Fitting an antibody to a basic surface on a bacterial DNA-binding protein

A surface crowded with arginine and lysine poses a double chemical problem. The charged tips of these side chains invite acidic partners, while their long carbon stems and the uncharged residues between them offer room for packing. This site, on a DNA-binding protein from Gammaproteobacteria, presented such a mixture across helices and loops.

The target sequence was: MSINIQSPGDLQRKLAAKAKARRLAENLSRRTLANKSGVSQASIKRFETSGEVSLSNLLDIAFALNCTKEFGVLFDPKAPDSIAELQALPRQRGSQ

The starting antibody Fv was: VH: QVQLQQSGAELVRPGTSVKISCKASGYTFDVGYIGWVKQRPGHGLEWIGDIDPDENHINYNEKFKGKATLTADTSSSTAYMQLSSLTSEDSAVYFCATGERYEYYWGQGTTLTVSS VL: DIQMTQSSSSFSVSLGDRTTITCKASEDISKLLAWFQQKPGNAPRLLISGASKLQTGVPSRFSGSGSGKDYTLSITSLQTEDVATYYCQQLATPPWTFGGGTKLEIK

The predicted pose of the binder on its target:
């Protein structure tokens, strides 16, 4: 198993950089994103520079950037990744 | 409390340039914007542009590209608007403005008179 | 660009009456609209943000409403200090356009 482990802080900064890149790719100032999301300009800057953001603000930003689909699957049940795991799932449902 | 203090009235000749300042207090340049608005009698309010001093990101109204140049100095918390190639059409009151979510604050205005 | 239309350039209104000022956007602005009051010689003053959120210190006789493209500023029980010009501004998409203004006068 090959694991590329990122710390929570690493992920925060990476998400912040990607969100900033998407905002700029859409030609949105922080003022415009704040208007669209309802999140303050200060909170957007803090997120973009440090990765620190509340969940509600993150989701408001993601909604304004059309990125909420990705959050909808984040904690979905783990899909089977082998034939044995796939067969166990249907057998579980069929024996009820 | 957010306050925006603009430089004083200007009387200038056509063809010259002028630089209007807007000094912010109770507000940090690292988190917001300074916008600029023109008002002539009979023409209402026209948005010129805004600057985010932290990113040095500037949006211009296309009508004012080439006419207005926006800059900012974060160390003095001052935004500037330079107007070039002045004509009588540039005679107006100019306001700076800023805001944060559901807020909007205006400078007192700077009267520019372009007179031959 | 989003165009903002205030259909009346002026109203004459009696003291104590209700009046409404309208503002129409050329496209949906999702309530991202502000109302300003301006008296001669002064900077504009924010009255309403987000189409309906009354600014602190603004009398409760002012209210805003609307959605989509159509927005209204209402003043109940008109007072002499309400004589001013009223502007709307859309804050959905730059350029941040203003309406042409509506001057409120006393009969």

Residues are numbered sequentially along each chain, not by an antibody convention. All structures and binding changes described here were predicted by a computational model, and none was measured. Each mutant was made from the current lead, the best design up to that point, and compared with it.

The first mutant carried heavy-chain Tyr33→Trp in CDR-H1, and predicted binding moved upward. Tyrosine had packed against the target's Arg31 and Gln41 and hydrogen-bonded to Arg31. Tryptophan still lay against Arg31 but hydrogen-bonded to Gln41, while heavy-chain His57 gained contact with the target's Leu28. The broader ring may have made a better platform for arginine. This mutant became the current lead.

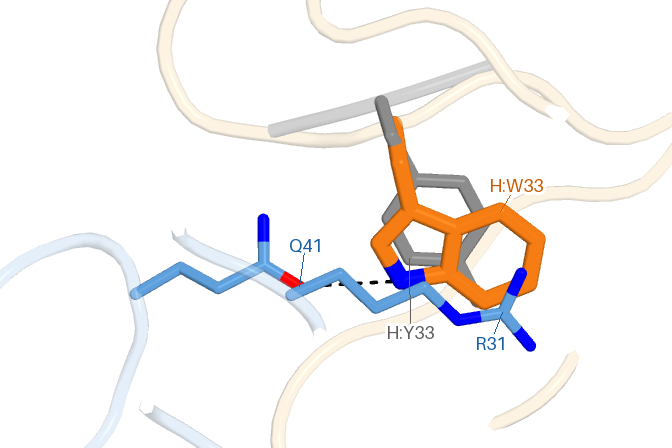
Heavy-chain Tyr33→Trp is shown with the old side chain in gray, the new one in orange and the target's Arg31 and Gln41 in blue. Here and below, any dashes link polar atoms that lie close in one sampled model; some don't hold up in repeat predictions, and the text doesn't count them.

Once heavy-chain Trp33→Tyr was combined with light-chain Trp96→Asp in CDR-L3, the modelled interaction was severely undermined. The complex could not be placed reliably. Because Tyr33 merely restored the starting residue, suspicion fell on Asp96, which removed a ring that had rested on the target's Arg31 and Thr32. A nearby arginine was apparently no guarantee that an acid would fit. Both substitutions were discarded.

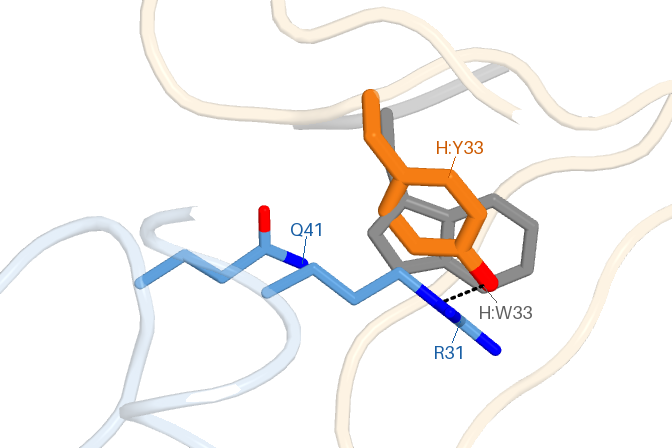
Heavy-chain Trp33→Tyr is shown beside the target's Arg31 and Gln41.

With heavy-chain Glu55→Trp in CDR-H2, predicted affinity decreased sharply. Glutamate had formed salt bridges with the target's Lys20, Arg23 and Arg30, despite lying near the like-charged Glu48. Tryptophan found no lasting contact, and a new bridge from heavy-chain Asp52 to Arg30 did not compensate. Pairing with three positive groups probably outweighed one repulsion, and Glu55 stayed.

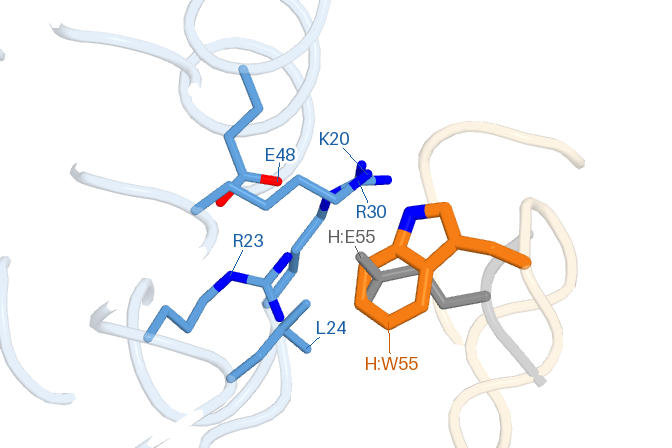
Heavy-chain Glu55→Trp is shown among the target's Lys20, Arg23, Arg30 and Glu48.

Light-chain Trp96→Tyr, set against the current lead, was predicted to bind more strongly. Tryptophan had packed on the target's Arg31 and Thr32. Tyrosine preserved the Arg31 packing and made a hydrogen bond to Thr32. Unlike aspartate, it offered a polar group while keeping an aromatic face, which plausibly suited both neighbors. Tyr96 joined heavy-chain Trp33 in the current lead.

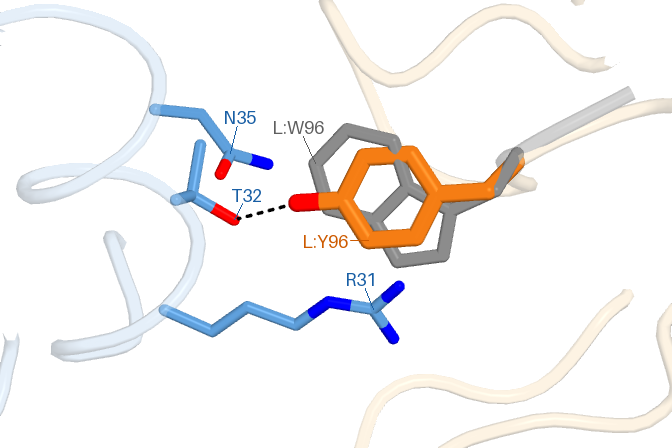
Light-chain Trp96→Tyr is shown with the target's Arg31, Thr32 and Asn35.

The engagement of the heavy-chain Asp30→Gln mutant was predicted to remain about steady. This CDR-H1 aspartate had made a salt bridge and a backbone hydrogen bond with the target's Lys45, which glutamine only grazed. The bridge seemed dispensable, perhaps because heavy-chain Asp54 also paired with that lysine. With nothing gained, Asp30 was retained.

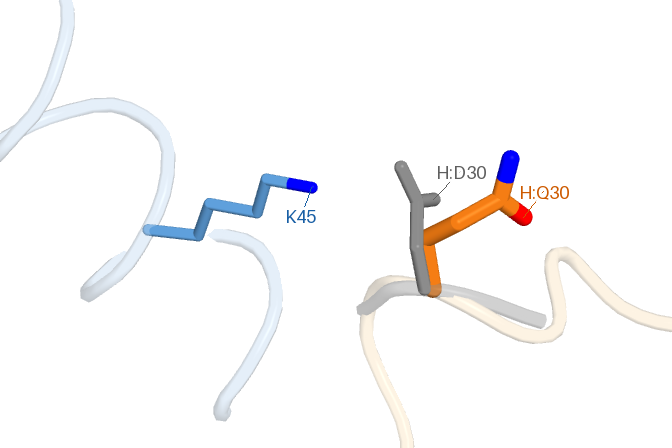
Heavy-chain Asp30→Gln is shown next to the target's Lys45.

The heavy-chain Asp54→Pro mutant behaved in the model as a badly compromised binder. From CDR-H2, aspartate had bridged the target's Arg30 and Lys45, whereas proline scarcely reached Lys45. Losing both charge pairs was the likely cause, although proline's rigid backbone could also have disturbed the loop. The substitution was dropped.

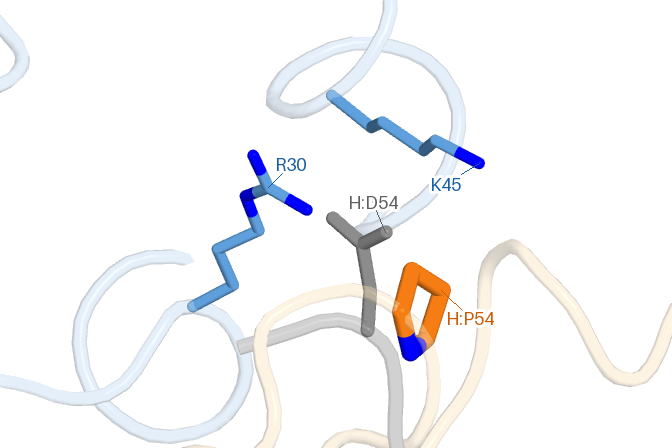
Heavy-chain Asp54→Pro is shown with the target's Arg30 and Lys45.

For heavy-chain His57→Phe in CDR-H2 together with Glu100→Asp in CDR-H3, the direction of predicted binding was upward. Histidine had hydrogen-bonded to the target's Asn27 and packed on Leu28 and Ser29. Phenylalanine gave up the hydrogen bond but packed against all three and Leu24, suggesting a good match to the leucines. The shorter Asp100 lost glutamate's contacts with the target's Ser40 and Ala42 backbone, and heavy-chain Arg101 shifted its packing from Ser40 to Gly38. Neither substitution could be credited alone, and both entered the current lead.

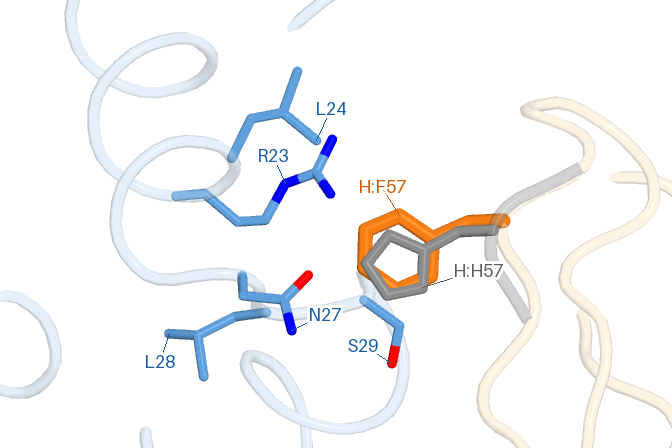
Heavy-chain His57→Phe is shown against the target's Leu24, Asn27, Leu28 and Ser29.

Once light-chain Pro94→Asp was made in CDR-L3, the predicted interaction weakened. Both residues only brushed the target's Thr32, so the contacts did not explain the loss. Proline may have helped shape the loop, and it was kept.

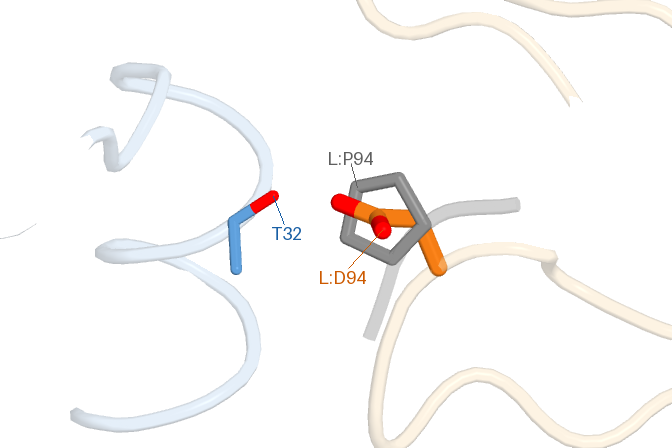
Light-chain Pro94→Asp is shown near the target's Thr32.

With heavy-chain Trp33→Glu and Asp54→Asn together, computed affinity fell steeply. No dependable binding arrangement emerged. The pair removed both the ring against the target's Arg31 and the charge that had bridged Arg30 and Lys45. Either loss could have been responsible, and neither substitution was adopted.

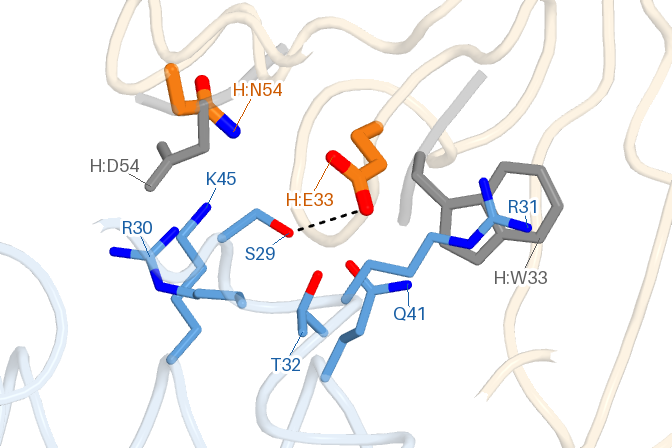
Heavy-chain Trp33→Glu and Asp54→Asn are shown with the target's Arg30, Arg31, Gln41 and Lys45.

Heavy-chain Asp50→Phe in CDR-H2 plus light-chain Leu91→Ala in CDR-L3 was predicted to be far weaker than the current lead. Phenylalanine packed on the target's Ser29 and Arg31 but could not replace aspartate's salt bridge to Arg31. Ala91 preserved the hydrogen bond to the target's Asn35, which came from the backbone. The lost bridge was the more obvious suspect, though the two effects were not separated. Both were set aside.

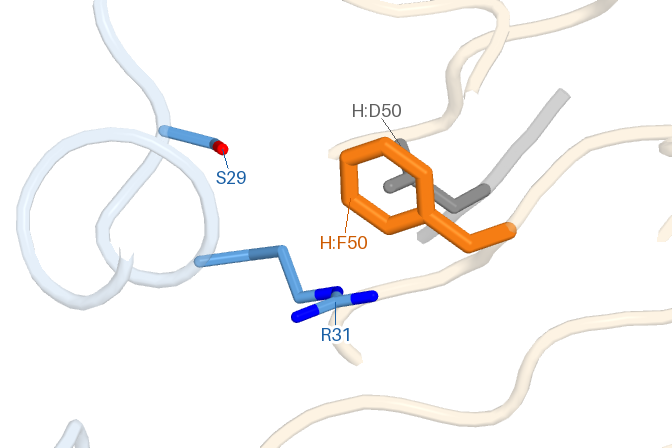
Heavy-chain Asp50→Phe is shown beside the target's Ser29 and Arg31.

With heavy-chain Asp30→Glu and Gly32→Ala in CDR-H1, modelled engagement stayed roughly level. The salt bridge from position 30 to the target's Lys45 and the backbone hydrogen bond from position 32 to Gln41 both dwindled to marginal contact. Heavy-chain Asp100 meanwhile picked up the target's Ser40 and Gln41, possibly offsetting these and other packing losses. The current lead was unchanged.

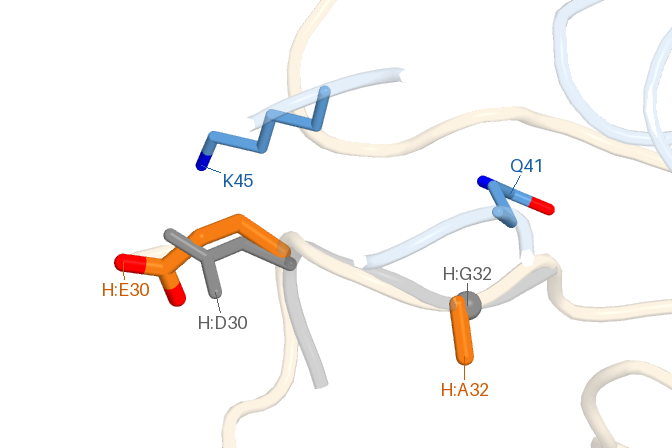
Heavy-chain Asp30→Glu and Gly32→Ala are shown with the target's Gln41 and Lys45.

The heavy-chain Phe57→Ala mutant behaved as a poorer binder in the prediction. Alanine held none of the ring's contacts with the target's Leu24, Asn27, Leu28 and Ser29, and new contacts from heavy-chain Asp52 and Asp100 did not make up the difference. This supported a role for bulk at position 57, so phenylalanine remained.

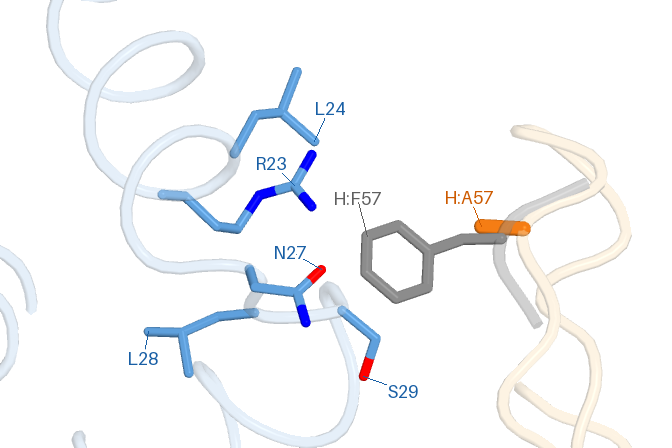
Heavy-chain Phe57→Ala is shown facing the target's Leu24, Asn27, Leu28 and Ser29.

For heavy-chain Asp52→Glu with Glu55→Asp, both in CDR-H2, predicted binding moved downward. Position 52 traded a hydrogen bond to the target's Gln41 for packing on Ser29 and Arg30 and hydrogen bonds to the backbone of Arg30 and Arg31. Asp55 still paired with Arg30 but no longer reached Lys20 or Arg23. Since net charge was unchanged, side-chain length probably mattered, though either substitution could have contributed. Neither was kept.

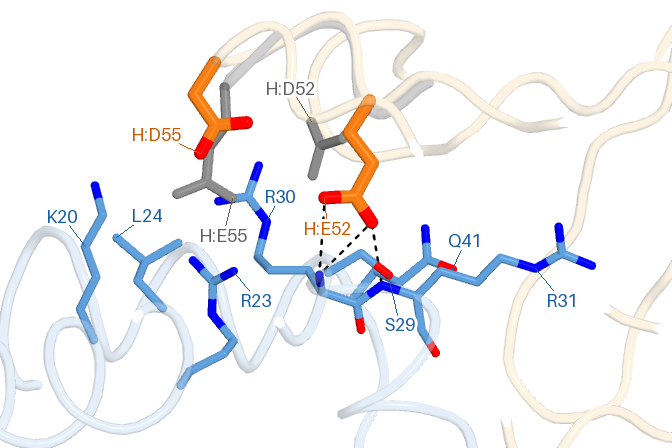
Heavy-chain Asp52→Glu and Glu55→Asp are shown with the target's Lys20, Arg23, Arg30, Arg31 and Gln41.

Once heavy-chain Asp54→Gln and Glu55→Tyr were made together, the computed interaction was greatly weakened. The model gave no trustworthy placement. Both acids facing the target's Lys20, Arg23, Arg30 and Lys45 were gone, and neutral polar groups apparently could not stand in for them. The pair was rejected.

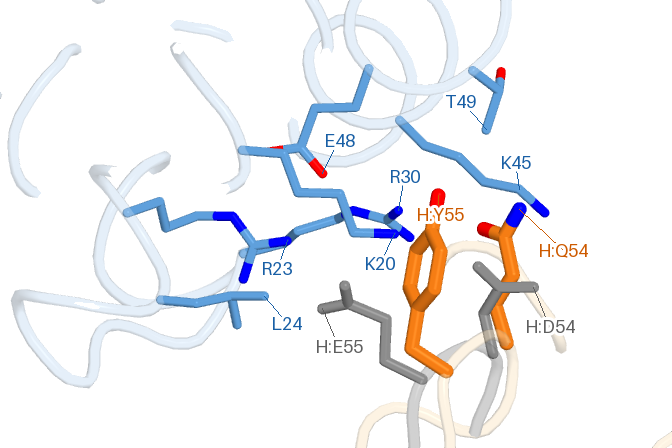
Heavy-chain Asp54→Gln and Glu55→Tyr, laid onto the earlier design's pose, are shown with the target's Lys20, Arg23, Arg30 and Lys45.

With heavy-chain Asp50→Met alone, expected affinity dropped heavily. The complex was again too uncertain to read. Like phenylalanine, methionine had no charge to offer the target's Arg31, strengthening the inference that this salt bridge mattered. Asp50 stayed.

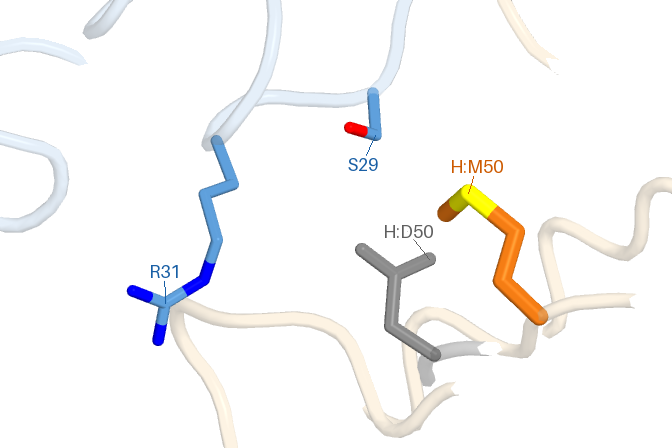
Heavy-chain Asp50→Met is shown beside the target's Ser29 and Arg31.

The best design overall carried heavy-chain Tyr33→Trp, His57→Phe and Glu100→Asp with light-chain Trp96→Tyr. It had a confidently modelled interface and was predicted to bind far better than the starting antibody.

Its sequence was: VH: QVQLQQSGAELVRPGTSVKISCKASGYTFDVGWIGWVKQRPGHGLEWIGDIDPDENFINYNEKFKGKATLTADTSSSTAYMQLSSLTSEDSAVYFCATGDRYEYYWGQGTTLTVSS VL: DIQMTQSSSSFSVSLGDRTTITCKASEDISKLLAWFQQKPGNAPRLLISGASKLQTGVPSRFSGSGSGKDYTLSITSLQTEDVATYYCQQLATPPYTFGGGTKLEIK

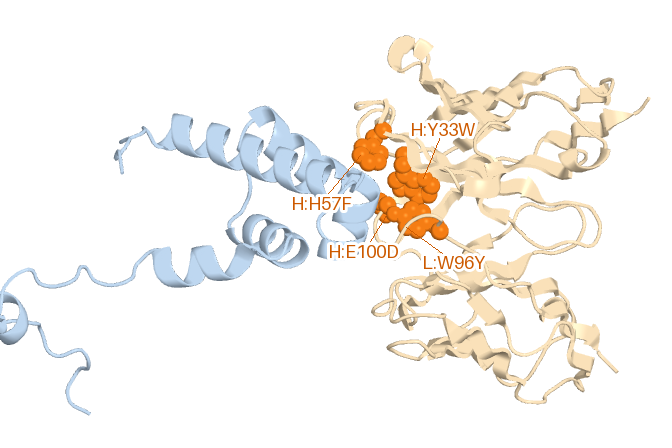
The final complex is shown with the target in pale blue, the antibody in pale orange and the side chains that differ from the start as orange spheres.

The predictions favored a binder with precisely placed acids and aromatic rings beside them. The acids were heavy-chain Asp50 for the target's Arg31, Asp54 for Arg30 and Lys45, and the longer Glu55 for Lys20, Arg23 and Arg30. Among the rings, heavy-chain Trp33 and light-chain Tyr96 packed on Arg31, with the tyrosine also hydrogen-bonding to Thr32, while heavy-chain Phe57 covered the patch around the target's Leu24 and Leu28. Heavy-chain position 30 tolerated change. The predictions argued against neutralizing those three acids, shrinking Phe57, replacing light-chain Pro94 with aspartate, or swapping the rings around Arg31 for acids simply because the target was basic.